The starting design was a nanobody modelled against YceD, the large ribosomal RNA subunit accumulation protein from Betaproteobacteria. Residues are numbered sequentially along each chain, not by an antibody scheme.

Target sequence: MSQEGSTPVVIADPIRFARDARVLRGQVAVGRLGRLADQLFDASGSVAWELTGQAGEDRKPRLLLAANGTLRLRCQRCLGGLDWPLALSSRLLLVPVGQEIPEEELEDDEQDAIEAAADMDVVALLEDEILLALPIAPRHDECDVPRPEGGDSKKSPFAVLAGLKAGAGPR

Starting nanobody: DVQLVESGGGLVQPGGSLRLSCAASESILNAPFIAWYRQGPGEQRELVAVIFTSGTINYADSVKGRFTISRDNAKNMVYLLMSNLRPEDTAVYYCNRNNGEPWGQGTQVTVSS

The nanobody lay across the target's β-strands. In CDR1, Pro32 rested on the target's Leu64 and Ser89, and Phe33 on Asn68 and Ala87. In CDR2, Phe52 covered the target's Ala48, Trp49, Glu50 and Ala66, while Ser54 and Thr56 hydrogen-bonded to Glu50. Framework residues gathered around the target's Pro85. Every structure and binding effect described here was computed rather than measured.

## Variant 1: positions 98 and 100

With Asn98→Asp and Gly100→Asn in CDR3, predicted binding was much weaker than for the starting design. Neither position had engaged the target firmly, and neither did afterwards. The neighboring Asn99 moved its backbone-directed hydrogen bonding from the target's Ser89 to Pro85 and Ala87. Losing glycine's flexibility may have reshaped the loop.

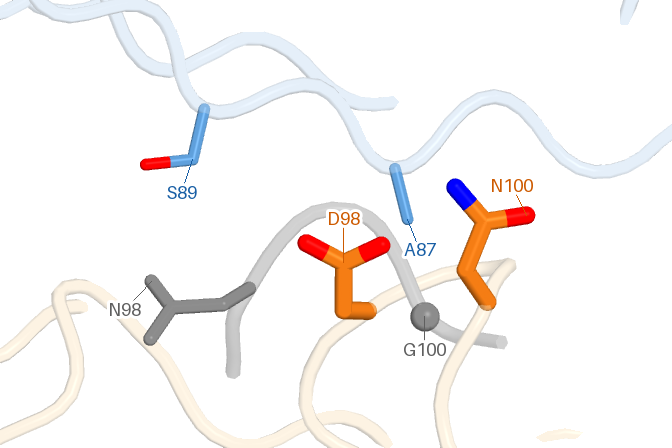
Asn98→Asp and Gly100→Asn near Ala87 and Ser89, with old side chains gray, new ones orange and target residues blue. Here and below, any dashes link polar atoms that lie close in one sampled model; the text goes by what most predictions agree on, which may be fewer bonds.

## Variant 2: positions 32 and 58

Pro32→Thr with Asn58→Asp was expected to reduce affinity sharply. No reliable pose emerged. Proline had supplied a rigid ring against the target's Leu64, and Asn58 a hydrogen bond to Gln27, so either loss could have mattered.

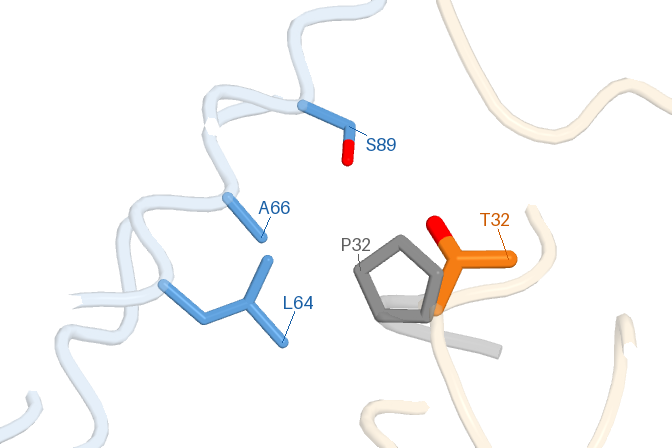
Pro32→Thr, overlaid on the earlier pose, beside the target's Leu64, Ala66 and Ser89.

## Variant 3: positions 50 and 56

The CDR2 variant carrying Val50→Thr and Thr56→Trp was expected to be a far weaker binder. Thr50 added a hydrogen bond to the target's Asn68, but Trp56 merely leaned on Glu50, whereas threonine had bonded to both Glu50 and Arg25. The backbone of the binder's Ser54 also released Glu50, suggesting that the bulky ring disrupted a polar network.

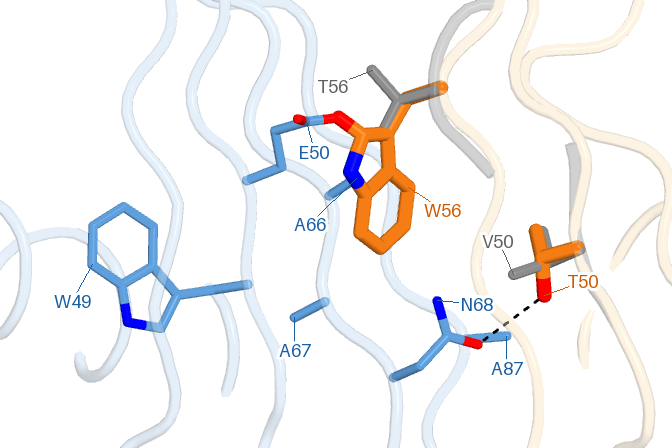
Thr56→Trp and Val50→Thr near the target's Glu50 and Asn68, with the old binder overlaid on the new pose.

## Variant 4: positions 32 and 53

Pro32→Gln and Thr53→Asn together scored far below the starting design in predicted binding. Gln32 kept proline's packing partners and added hydrogen bonds to the target's Ser89 and Leu65 backbone, while position 53 still only grazed Glu50. The binder's Tyr37, however, lost its bonds to Asn68 and Leu86. New hydrogen bonds need not pay off, since polar groups must shed water to form them.

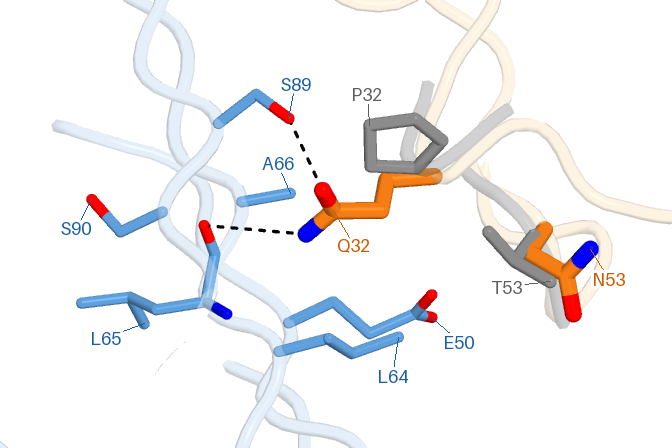
Pro32→Gln and Thr53→Asn with the target's Glu50, Leu64, Leu65 and Ser89.

## Variant 5: positions 52 and 56

Combining Phe52→Arg with Thr56→Gln was computed to be strongly unfavorable. The nanobody adopted a different pose, in which Arg52 formed salt bridges with the target's Asp112 and Glu129, and Gln56 bonded to backbone around Leu106. These contacts apparently could not replace the aromatic packing and hydrogen bonds around Glu50.

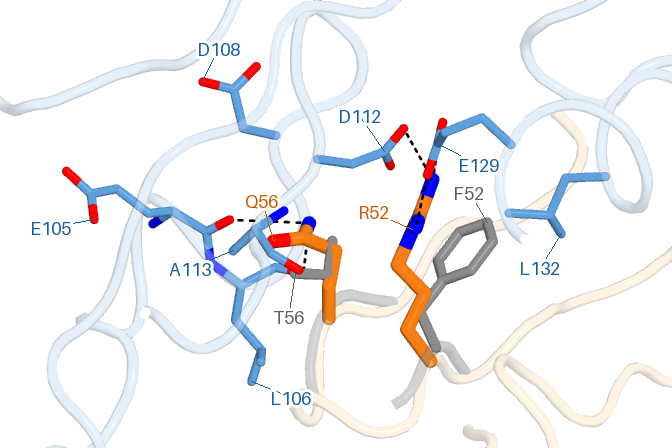
Phe52→Arg and Thr56→Gln near the target's Leu106, Asp112 and Glu129, with the old binder overlaid on the new pose.

## Variant 6: positions 35 and 52

Predicted binding fell steeply with Ala35→Leu and Phe52→His. The model could not place this variant confidently. Histidine is smaller and more polar than phenylalanine and may have covered the target's Ala48 and Ala66 poorly, while leucine may have crowded the spot where alanine had just reached Asn68.

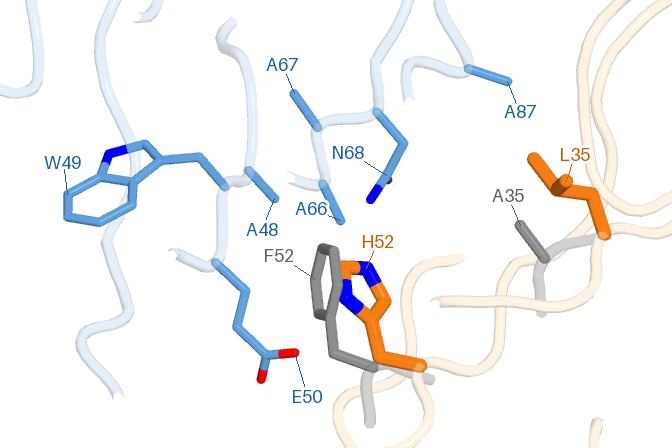
Phe52→His and Ala35→Leu near the target's Ala48, Glu50, Ala66 and Asn68.

## Variant 7: positions 56 and 98

Thr56→Gly plus Asn98→Tyr was expected to give a much weaker binder. Its pose was uncertain. Glycine removed the hydroxyl suited to the target's Arg25 and Glu50, and tyrosine added bulk where there had been no lasting contact.

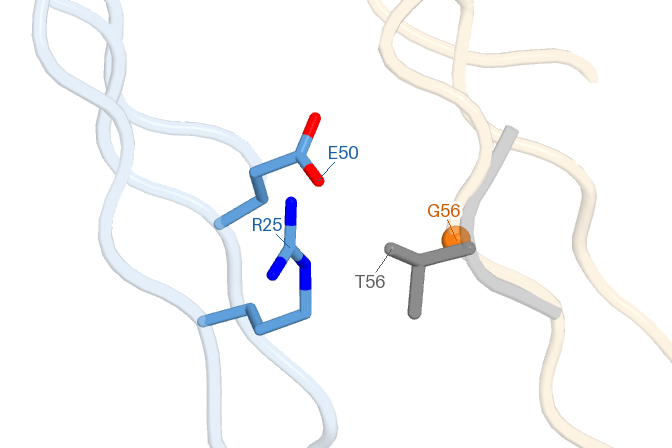
Thr56→Gly, overlaid on the earlier pose, beside the target's Arg25 and Glu50.

## Variant 8: positions 33 and 98

Phe33→Leu with Asn98→Asp was expected to enhance affinity, and this variant became the current lead. The pose shifted. Leu33 left the target's Asn68, stayed on Ala87 and formed a backbone hydrogen bond to Ser89, while Asp98 only brushed the surface. The binder's Gln39 and Gln44 reached Asp141 as Tyr37 gave up hydrogen bonds. The smaller side chain may have let CDR1 settle closer, although neither substitution was tested alone.

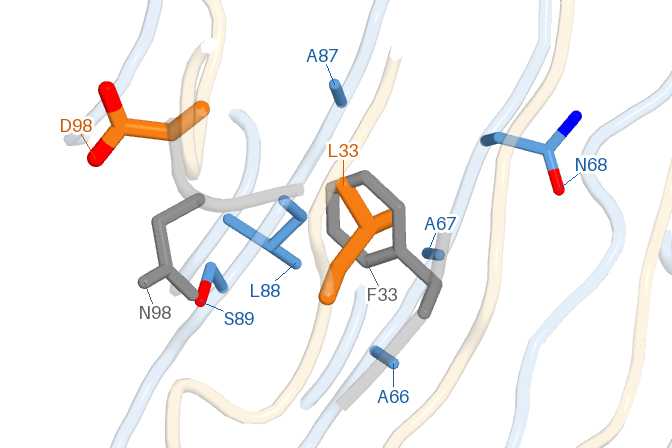
Phe33→Leu and Asn98→Asp beside the target's Asn68, Ala87 and Ser89.

## Variant 9: positions 33 and 98

Leu33→Glu and Asp98→Thr scored far below the current lead in predicted binding. No dependable pose was found. A carboxylate in leucine's place would have faced the target's nonpolar Ala87, a plausible penalty, though the threonine may also have contributed.

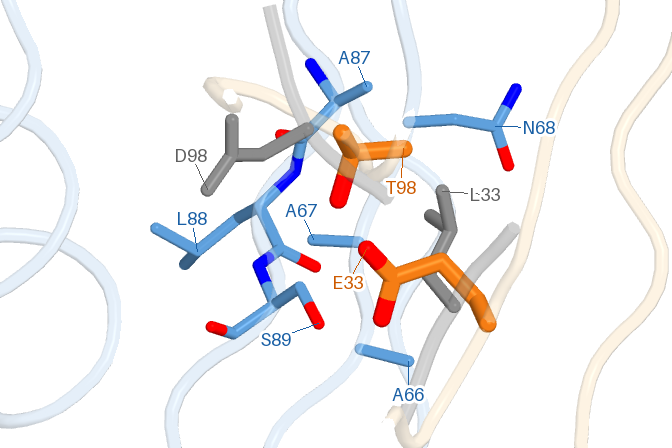
Leu33→Glu and Asp98→Thr, overlaid on the earlier pose, near the target's Ala87 and Ser89.

## Variant 10: positions 32 and 50

The pairing of Pro32→Leu and Val50→Asp was computed to be highly unfavorable. The model settled on no convincing arrangement. Leucine kept a nonpolar group for the target's Leu64 but lacked proline's backbone constraint, and aspartate risked burying a charge against Asn68.

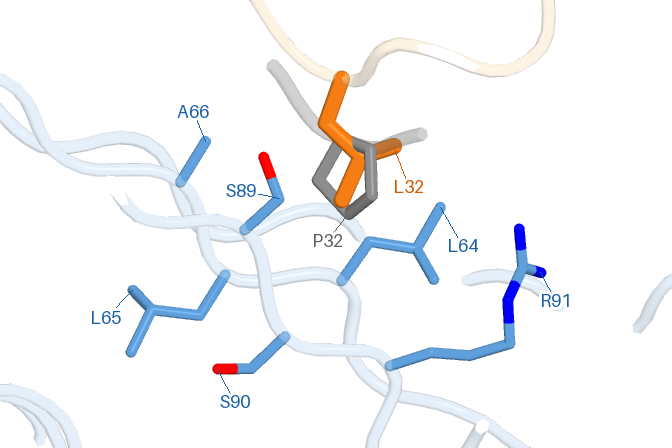
Pro32→Leu near the target's Leu64, Ala66 and Ser89.

## Variant 11: positions 27 and 98

After Ser27→Asn and Asp98→Asn, predicted binding was weaker. Position 27 lost a faint contact with the target's Glu110, and position 98 still skimmed Ala87 and Ser89. Elsewhere, the binder's Asp1 approached the like-charged Glu110 and Leu47 left Asn68. These small changes offered no clear explanation.

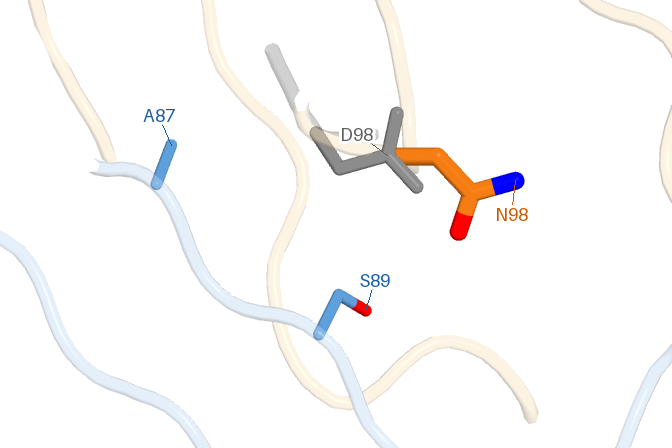
Asp98→Asn beside the target's Ala87 and Ser89.

## Variant 12: positions 30 and 98

Asn30→Leu with Asp98→Ser was expected to reduce affinity greatly. Leu30 gained only a glancing contact with the target's Arg91, and Ser98 only grazed Ala87. Framework contacts with Leu82, His140 and Asp141 disappeared, hinting at an indirect effect on how the nanobody sat.

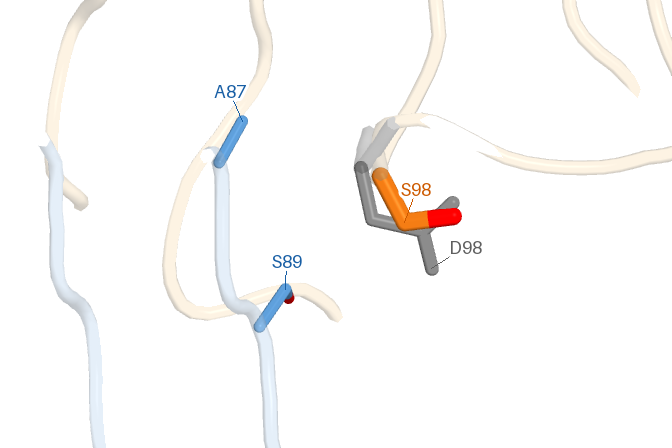
Asp98→Ser near the target's Ala87 and Ser89.

## Variant 13: positions 33 and 97

The variant with Leu33→Ile and Arg97→Leu was expected to be a weaker binder. Ile33 packed against the target's Ala87 and Ser89 but lacked the backbone hydrogen bond to Ser89, perhaps because isoleucine branches close to the main chain. Position 97 remained peripheral, although it lost its positive charge.

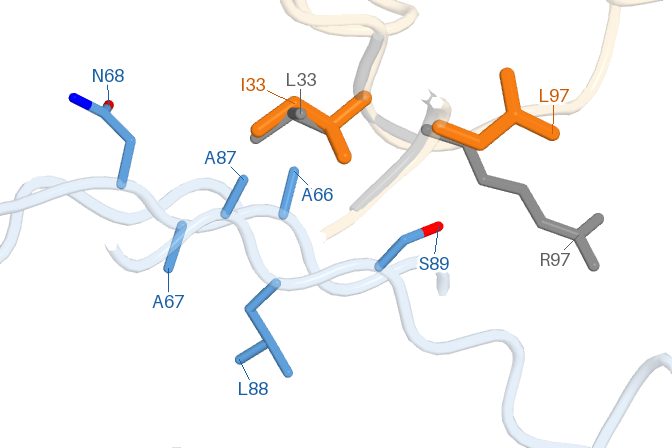
Leu33→Ile and Arg97→Leu near the target's Ala87, Leu88 and Ser89.

## Variant 14: positions 31 and 53

With Ala31→Ile and Thr53→Leu, predicted binding was stronger, and both were carried forward in the current lead. Leu53 packed on the target's Thr52, where threonine had made no stable contact, while Ile31 lightly touched Leu64 as well as Ser89. The binder's Leu29 and Asn30 gained hydrogen bonds to Gln54. The wider loop interface apparently outweighed lost framework contacts and Asp1's approach to Glu110.

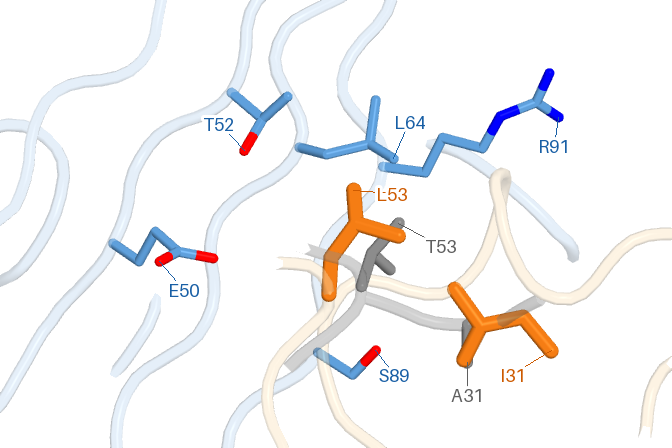
Thr53→Leu and Ala31→Ile near the target's Thr52, Leu64 and Ser89.

## Variant 15: positions 31 and 54

Ile31→Phe and Ser54→Glu left predicted binding essentially unchanged, and the current lead was retained. Glu54 lost serine's side-chain hydrogen bond to the target's Glu50 but kept the backbone one and packed on Val23, Glu50 and Thr52. Phe31 remained marginal, and CDR1 lost bonds to Gln54 and Ser89. Gains and losses may have cancelled.

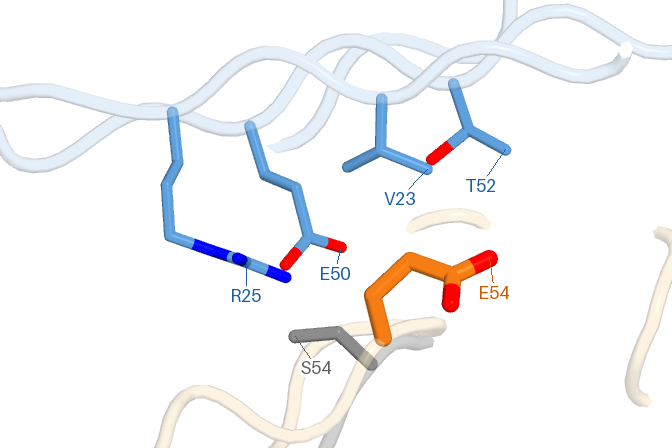
Ser54→Glu among the target's Val23, Arg25, Glu50 and Thr52.

## Variant 16: positions 30 and 52

Asn30→Leu together with Phe52→Val scored below the current lead in predicted binding. Leu30 still packed on the target's Arg91 but could not hydrogen-bond to Gln54. Val52 reached only Glu50 and Ala66, whereas the phenyl ring had also covered Ala48, Trp49, Ala67 and Asn68. Nonpolar character without breadth seemed insufficient.

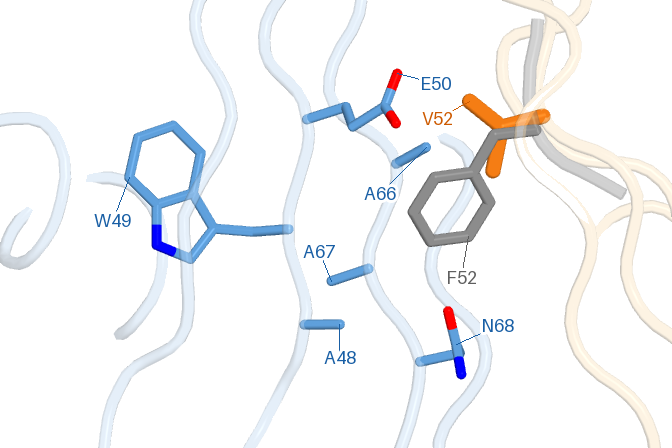
Phe52→Val over the target's Ala48, Glu50, Ala66 and Asn68.

## Variant 17: positions 33 and 50

Leu33→Phe and Val50→His were expected to lower affinity substantially. The restored Phe33 reached the target's Asn68 again but lost the backbone bond to Ser89. His50 also packed on Asn68, as valine had, and the binder's Phe52 slipped off Ala48. The enlarged side chains may have crowded the same patch.

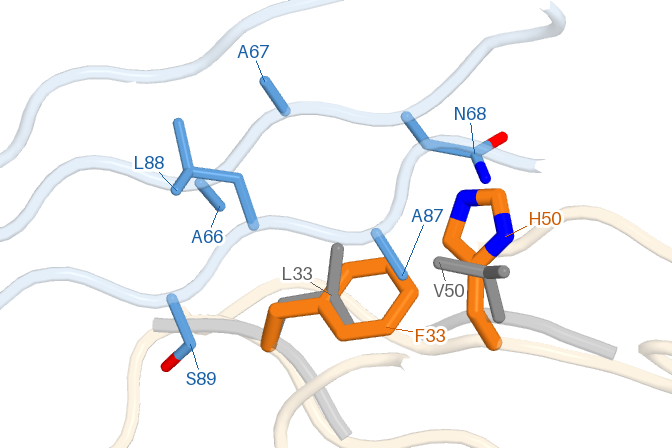
Leu33→Phe and Val50→His around the target's Ala66, Asn68, Ala87 and Ser89.

## Variant 18: positions 31 and 32

Ile31→Val with Pro32→Asn was computed to be unfavorable. Val31 made no lasting contact, and Asn32 only skimmed the target's Leu64, Leu65, Ala66 and Ser89, where proline had packed firmly. The binder's Leu29 and Asn30 lost their bonds to Gln54, consistent with a loosened CDR1.

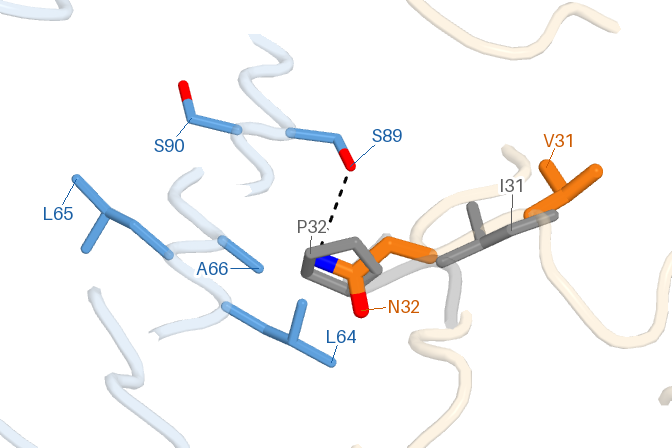
Pro32→Asn and Ile31→Val near the target's Leu64, Ala66 and Ser89.

## What the target favored

Variant 14 was the best design overall, carrying Ala31→Ile, Phe33→Leu, Thr53→Leu and Asn98→Asp. It was expected to bind more strongly than the starting design, and its interface was modelled with confidence.

Final nanobody: DVQLVESGGGLVQPGGSLRLSCAASESILNIPLIAWYRQGPGEQRELVAVIFLSGTINYADSVKGRFTISRDNAKNMVYLLMSNLRPEDTAVYYCNRDNGEPWGQGTQVTVSS

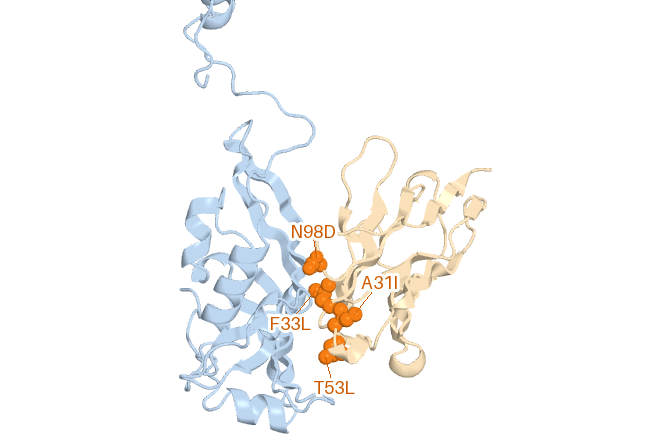
The final complex, with the target pale blue, the binder pale orange and side chains that differ from the start as orange spheres.

Because substitutions came in pairs, preferences at single positions remained inferences. The predictions favored a nonpolar center fitted to the target's strands: a broad aromatic Phe52 over Ala48 and Ala66, a rigid Pro32 against Leu64, and a compact Val50 at Asn68. Leucine suited position 33, packing on Ala87 while its backbone bonded to Ser89.

At the rim, they favored larger aliphatic residues at binder positions 31 and 53, Asn30 as a partner for the target's Gln54, and a small hydroxyl side chain at 56. Position 54 appeared more tolerant, and Asp98 was best kept despite its faint contacts. The predictions argued against charges in the nonpolar center, crowding around the target's Asn68, and trading close packing or backbone hydrogen bonds for additional polar side chains.